A nanobody against a Rhizobium PaaA-like domain

A protein surface that mixes hydrocarbon with charge poses a problem for any partner, which must cover the nonpolar groups without stripping water from charges it cannot pair. The site considered here, on the PaaA-like N-terminal domain-containing protein from Rhizobium, was of this kind. Its helices carried aromatic, small and acidic side chains, next to a strand bearing lysine and isoleucines. All structures were modelled, and each gain or loss of binding was computed rather than measured.

Target sequence: MHYFKPSLKRSHQVFVAGDGSIWIGKDSGKSKKIIQSPPPWVTGLVSKLDGEHTIPRILSELKSERYDLTKCDVQDFVSALAGCGLIEES

Starting nanobody: EVQLVESGGGLVQAGGSLGLSCSASGLRFSIYSFGWYRQAPGKQREFVARIDMFGETNYADTVKGRFTISRDNAKNTVYLQMNSLKPEDTAVYYCSSQLLFNPDYWGQGTLVTVSS

Computed backbone of the complex, before any changes:
């Protein structure tokens, strides 16, 4: 798995609900995937999967937000989302 | 180091129930998918159940309606509740973890024996 500037699929929208859960769903559909009680680093990482940030830059920004993450942690999360069909192919 | 440790295996009578647990360490549990596989003597390892990071589940046809996979992210633990057990369910049961479609890590397995 190799991503230069990882992005969630353009057909999907992401928002953080009032209870802190992360909702990922299609623009034109009703089905959605929900991350209940996500660790804060997950919330921070998901917001940066916009196709405009390289993995080193994502990691640098998350470290400046005081998350204790490695490059592998970022790569692993992107891979997990790709395995669920949520990452844009490039 | 990633470790997956199964427990809860044993001897059970046909028609009975048994719960398996898999304790995971050395990985960020909440982003992984987890699965159970089993291997009977002389047979290939076969898929039983999988649960993804969103809690969505998939089951082999042979266990649907009898087995339930679940996860507890706070305890870094995956469970397999097995009901209505049959002698054909006798196997070593393995916990697995994966980010994509194929398992990345495996446990050592726990033996389940279902007697008639």
């Amino acid at each position: 798995m190799h991503y230069f500037k990882p992005s969630l699929k353009r057909s999907h929208q992401v928002f953080v609900a009032g209870d802190g859960s992360i909702w990922i769903g299609k623009d034109s559909g009703k089905s959605k995937k929900i991350i209940q009680s996500p660790p804060p680093w997950v919330t921070g990482l998901v917001s940066k999967l916009d196709g405009e940030h390289t993995i080193p830059r994502i990691l640098s920004e998350l470290k400046s937000e005081r998350y204790d993450l490695t490059k592998c942690d970022v790569q692993d999360f992107v891979s997990a989302l790709a395995g669920c069909g949520l990452i844009e192919e490039s | 180091e990633v470790q997956l440790v199964e427990s809860g295996g044993g001897l059970v009578q046909a028609g009975g129930s048994l719960g398996l647990s898999c304790s995971a360490s050395g990985l960020r549990f909440s982003i992984y998918s987890f699965g159970w596989y089993r291997q009977a003597p002389g047979k290939q390892r076969e898929f039983v159940a999988r649960i993804d990071m969103f809690g969505e589940t998939n089951y082999a046809d042979t266990v649907k309606g009898r087995f339930t996979i679940s996860r507890d992210n706070a305890k870094n633990t995956v469970y397999l509740q097995m009901n209505s057990l049959k002698p054909e369910d006798t196997a070593v049961y393995y916990c697995s973890s994966q980010l994509l479609f194929n398992p990345d890590y495996w446990g050592q397995g726990t033996l389940v024996t279902v007697s008639s």

Residues were numbered sequentially along each chain, without an antibody scheme, and all mutations were in the binder. At the start, Arg28 of its CDR1 lay against target Trp41, formed a salt bridge with Asp73 and hydrogen-bonded to the backbone of Asp68. In CDR2, Phe54 reached the target strand from Lys33 to Ile35, as well as Cys84 and Leu86. CDR3 ran along the target helix containing Asp76, Ser79 and Ala80. Each new design was made from the best so far, its parent, and compared with it.

The first design combined D52L and L100M, and the predicted effect was strongly negative. Binder Asp52 had only grazed target Cys84, while binder Leu100 had rested on target Ser79 and Ala82. The mutant could not be placed reliably on the target, so the cause remained unclear, and the starting design was kept.

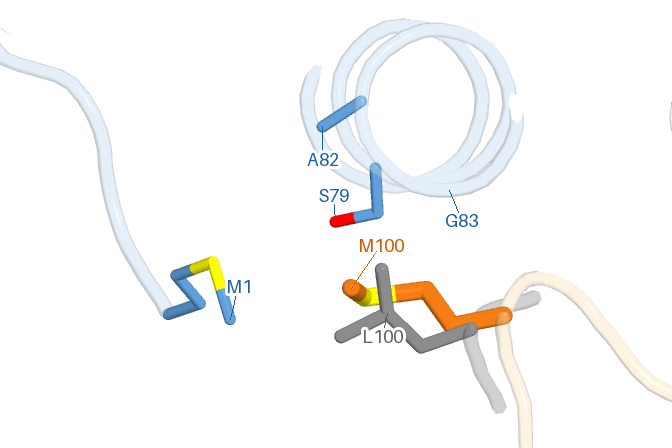
L100M is shown near target Ser79, Ala82 and Gly83, with the old side chain gray, the new one orange and target residues blue. In every panel, a dashed line is a polar contact in that particular model; the text goes by what most predictions agree on, which may be fewer bonds.

With F54W, L99I and F101Y, the nanobody was expected to be a much weaker binder. Besides the broad contact of Phe54, these mutations affected binder Leu99, on target Asp76, Ser79 and Ala80, and binder Phe101, on target Gly83. No dependable complex emerged. All three kept their chemical class, which suggested that size or shape mattered.

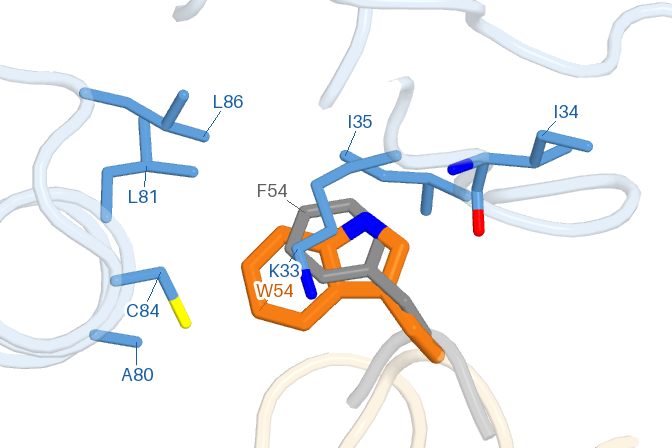
F54W is shown among target Lys33, Ile34, Ile35, Cys84 and Leu86.

L99Y and F101S together were predicted to destabilize the complex. Both original side chains had lain along the target helix, and the position of the mutant was uncertain. A bulkier ring near target Ala80, or the loss of a ring over Gly83, may have spoiled the fit.

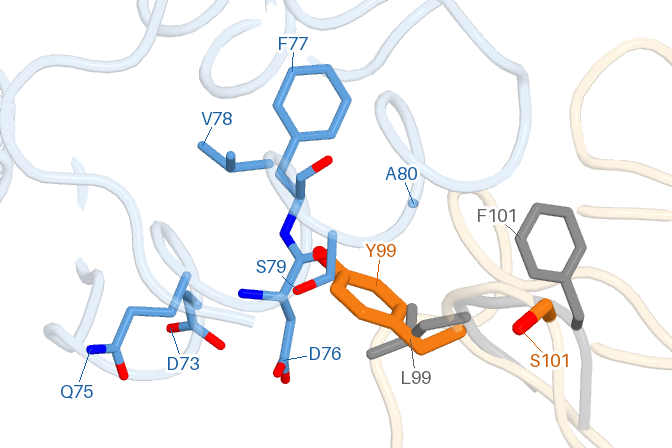
L99Y and F101S are laid onto the parent's pose beside target Asp76, Ser79 and Ala80.

For I31T with G55N, the predicted effect was strongly positive. Binder Ile31 had touched target Trp41, Asp76 and Phe77, and threonine kept the latter two. Binder Asn55 brushed target Gln36, where glycine had made no lasting contact. Elsewhere, binder Met53 gained target Ala80, and framework Asn73 met target Ser37 and hydrogen-bonded to the backbone of Gln36. A smaller, more polar residue beside the target's aspartate may have let the nanobody settle differently, although neither mutation was tested alone. This design became the parent.

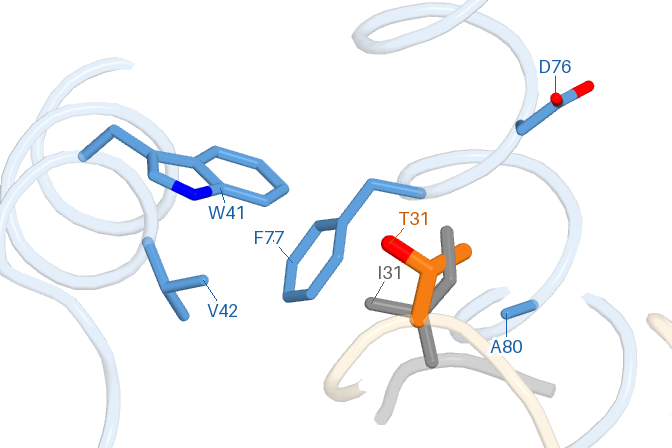
I31T is shown against target Trp41, Asp76 and Phe77.

The pair F54L and E56Q gave what was expected to be a far weaker binder. It shrank the side chain lying between target Ile35 and Leu86 and removed the charge that binder Glu56 had paired with target Lys33. Without a credible model of the complex, the two effects could not be separated.

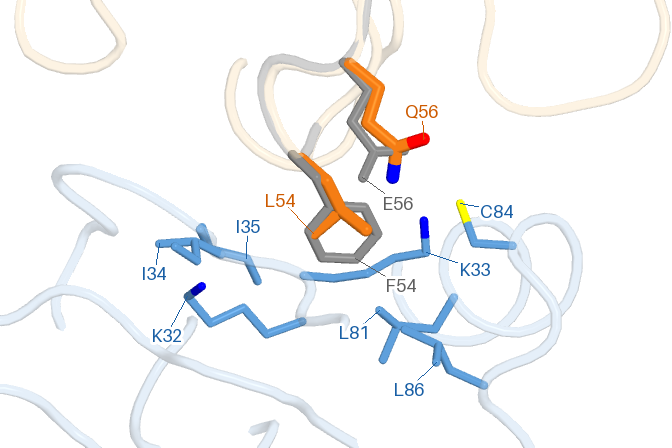
F54L and E56Q are superimposed on the parent's pose near target Lys33, Ile35 and Leu86.

R28L, T31S and L99V were predicted to destabilize the complex severely. No binding mode was well defined. Leucine could not reproduce the salt bridge from binder Arg28 to target Asp73, while serine and valine offered less surface around target Asp76. Any of these losses might have contributed.

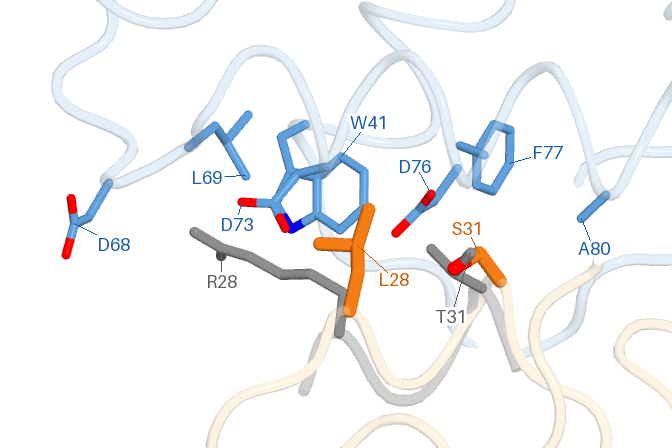
R28L and T31S are shown with target Trp41, Asp73, Asp76 and Phe77.

A design carrying F54L, L100P and N102R was expected to be a stronger binder. Binder Leu54 kept the contacts of phenylalanine with target Lys33, Ile35, Cys84 and Leu86, and its backbone now hydrogen-bonded to that of Ile34. Binder Pro100 sat against target Ser79, which leucine had only skimmed in the parent. Binder Arg102 formed a salt bridge with target Asp76, where asparagine had lacked a steady partner.

Binder Asp52 and Met53 also closed onto target Cys84, and binder Leu99 onto target Ala80, while binder Ser30 and Asn73 loosened from target Pro39 and Ser37, respectively. The added ion pair and a stiffer CDR3 were plausible reasons for the gain, but the share of F54L was unknown. All three mutations were carried forward.

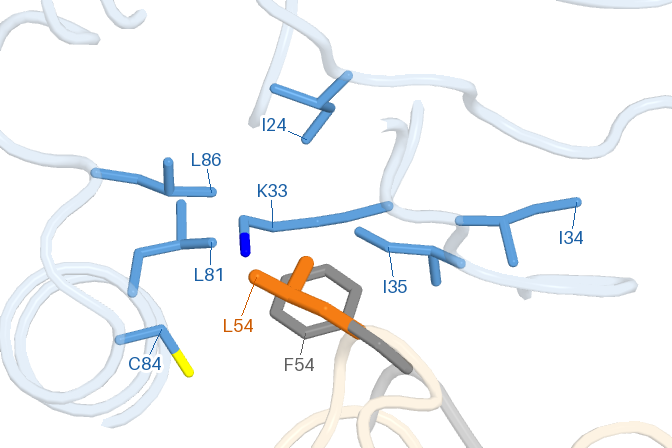
F54L is shown among target Lys33, Ile34, Ile35, Cys84 and Leu86.

The predicted effect of R28L with E56Y was negative. Binder Leu28 still lay against target Trp41 and Asp73, but the salt bridge and the hydrogen bond to the Asp68 backbone were gone. Binder Tyr56 found no steady partner, whereas glutamate had paired with target Lys33. Nonpolar contact apparently did not make up for the lost polar interactions, and the parent was retained.

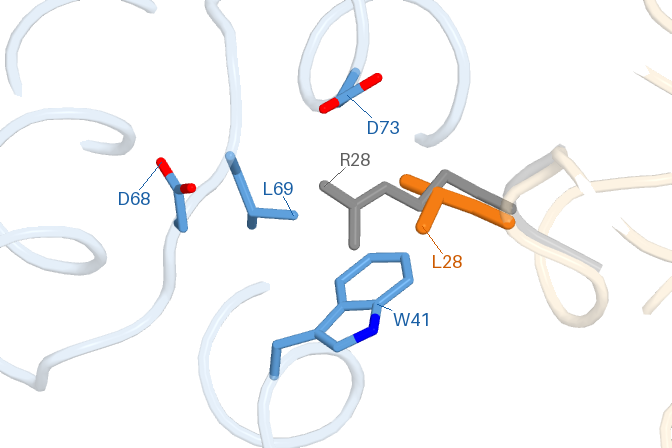
R28L is shown beside target Trp41, Asp68 and Asp73.

Introducing R28K, S30K and P100A was predicted to destabilize the complex greatly. The mutant had no reliable placement. Lysine kept the charge of binder Arg28 but lacked its flat, hydrogen-bonding guanidinium group. A second lysine may have crowded target Pro38, Pro39 and Val42, which serine had scarcely reached, and alanine gave up the proline ring on target Ser79.

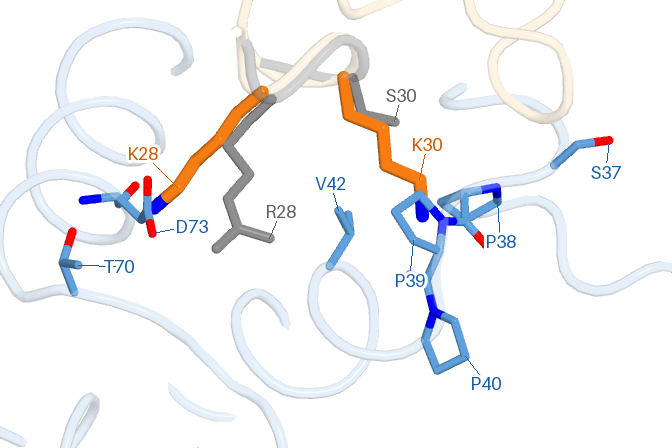
R28K and S30K are laid onto the parent's pose near target Pro38, Pro39, Val42 and Asp73.

L54Q and L99N had a strongly negative predicted effect. One leucine had occupied the patch around target Ile35, Cys84 and Leu86, and the other had covered target Asp76 and Ala80. New contacts could not be assigned, but amides are costly to remove from water and probably suited these positions poorly.

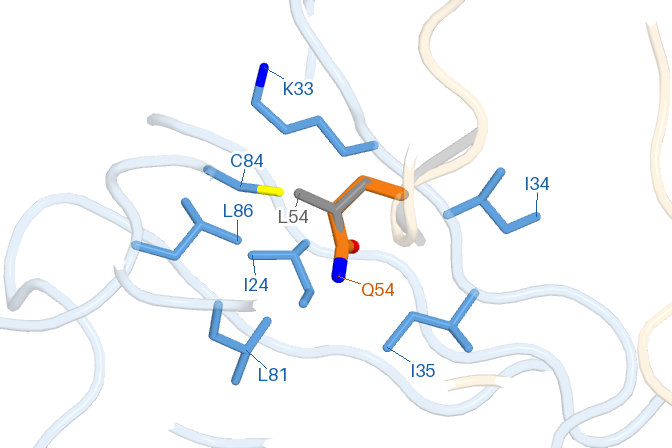
L54Q is overlaid on the parent's pose among target Ile35, Cys84 and Leu86.

With R28T and M53R, a much weaker binder was expected. Binder Met53 had nestled among target Phe77, Ala80, Leu81 and Cys84, none of which offered a countercharge for arginine. Threonine was probably too short to replace Arg28 at target Asp73. Both explanations were inferred from the parent, since the mutant gave no trustworthy structure.

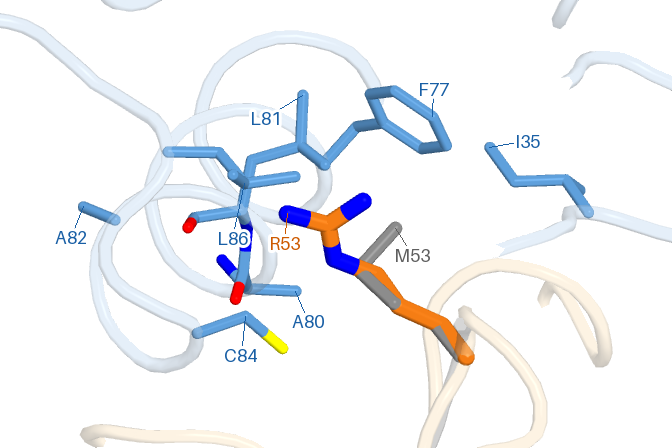
M53R is laid onto the parent's pose among target Phe77, Ala80, Leu81 and Cys84.

The combination of T31R, L54F and R102D was predicted to destabilize the complex markedly. Its geometry was unresolved. Aspartate in place of binder Arg102 would be likely to repel target Asp76, and arginine might not fit where binder Thr31 had met target Phe77. Phenylalanine had been accommodated at position 54 before, making it a less obvious cause.

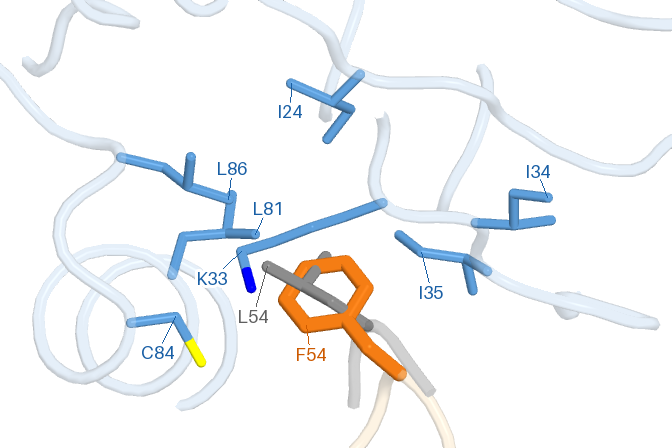
L54F is shown with target Lys33, Ile35, Cys84 and Leu86.

For T31F with M53E, the predicted effect was large and negative. No convincing complex was found. A phenyl ring may have been too big for the place of threonine against target Asp76 and Phe77, and glutamate would have brought a charge into the nonpolar surroundings of binder Met53.

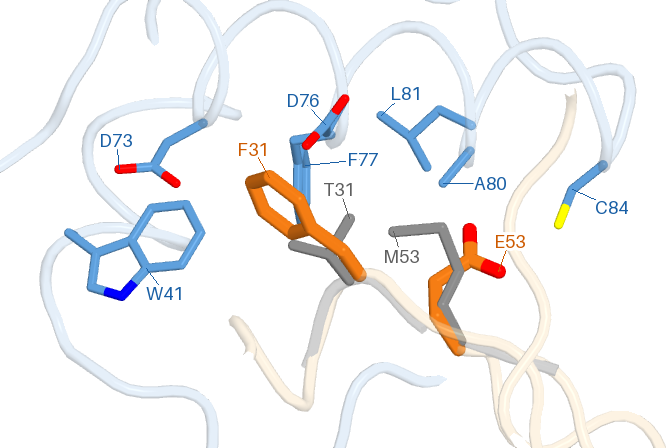
T31F and M53E are superimposed on the parent's pose by target Asp76, Phe77, Ala80 and Leu81.

S30A and E56Q were predicted to stabilize the complex. Binder Ala30 rested on target Pro39, which serine had only brushed. Binder Gln56 lay against target Lys33 in place of the former salt bridge. In the framework, Arg71 gained a backbone hydrogen bond to target Gln36, and Asn73 settled against target Gln36 and Ser37. A methyl group facing proline may have favored this closer seating, and the design became the parent. It contained both F54L and E56Q, a pair that had fared badly earlier, so their effect appeared to depend on the surrounding sequence.

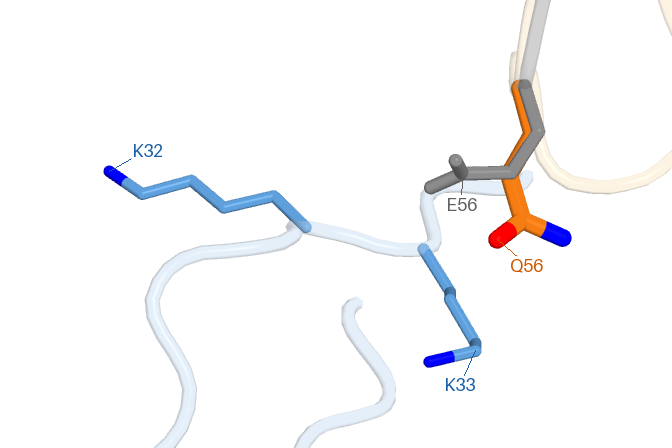
E56Q is shown beside target Lys32 and Lys33.

D52N, N55G and L99I yielded a design expected to bind far more weakly. In the parent, binder Asp52 had touched target Cys84, binder Asn55 had grazed target Ile34 and Gln36, and binder Leu99 had covered target Asp76 and Ala80. The mutant could not be positioned with confidence, and these modest contacts did not explain so large a loss.

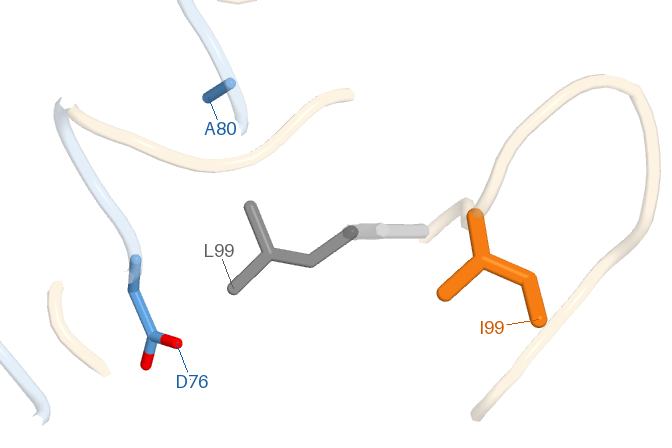
L99I is laid onto the parent's pose beside target Asp76 and Ala80.

The predicted effect of L54Q with P100L was strongly negative. Glutamine again put a polar group at the position facing target Ile35 and Leu86, while leucine removed the backbone constraint of proline beside target Ser79 and Ala80. Either could have mattered, and no clear binding mode was available to distinguish them.

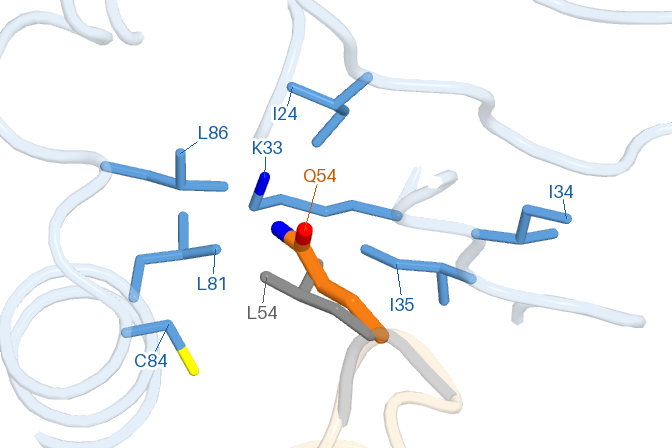
L54Q is overlaid on the parent's pose near target Lys33, Ile35 and Leu86.

Together, T31I, N55R and Q56Y were predicted to destabilize the complex substantially. They enlarged the side chains facing target Asp76 and Phe77, Ile34 and Gln36, and Lys33, respectively. Crowding was a possible cause, though the modelled arrangement was too uncertain to show it. The parent was kept.

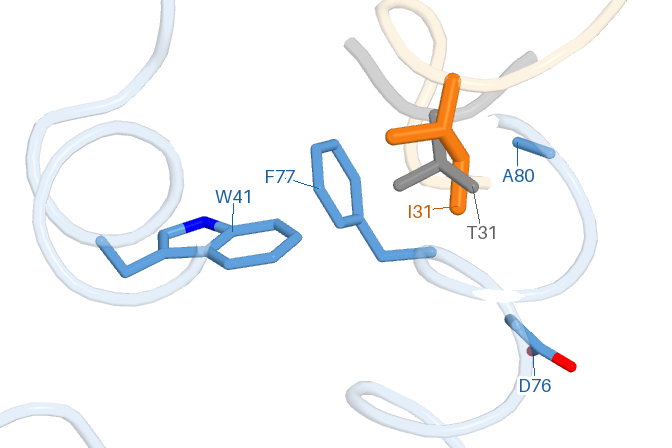
T31I is shown against target Trp41, Asp76, Phe77 and Ala80.

The best design therefore carried S30A, I31T, F54L, G55N, E56Q, L100P and N102R. Its interface was modelled with confidence, and it was expected to be a much stronger binder than the starting nanobody.

Final sequence: EVQLVESGGGLVQAGGSLGLSCSASGLRFATYSFGWYRQAPGKQREFVARIDMLNQTNYADTVKGRFTISRDNAKNTVYLQMNSLKPEDTAVYYCSSQLPFRPDYWGQGTLVTVSS

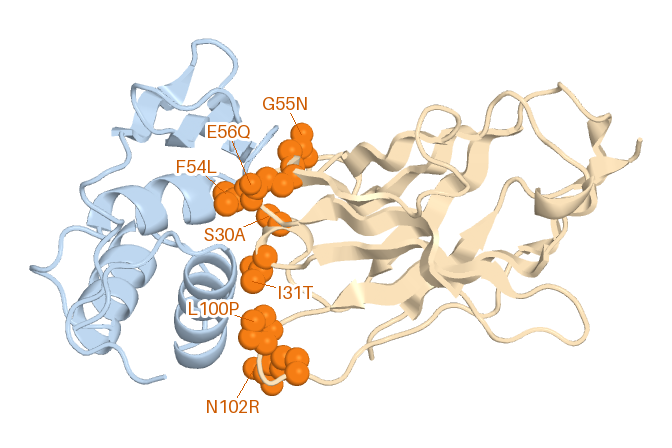
The final complex is shown with the target pale blue, the binder pale orange and the side chains that differ from the start as orange spheres.

Because mutations always came in groups, the preferences of single positions remained inferences. The predictions favored a nonpolar center, with binder Met53 on target Phe77, Ala80, Leu81 and Cys84, binder Leu54 between target Ile35 and Leu86, and binder Leu99 and Pro100 along the helix. Around it, they favored arginines at binder positions 28 and 102, paired with target Asp73 and Asp76, and compact residues in CDR1, alanine at 30 and threonine at 31. Hydrogen bonds involving backbone groups secured target Ile34 and Gln36, and the neutral amides of binder Asn55 and Gln56 sufficed along that edge. The predictions disfavored designs that put charged or polar side chains at binder positions 53, 54 or 99, added bulk at 30 or 31, placed an acid opposite target Asp76, or replaced binder Arg28, Asp52 or Leu99, even with a close chemical relative.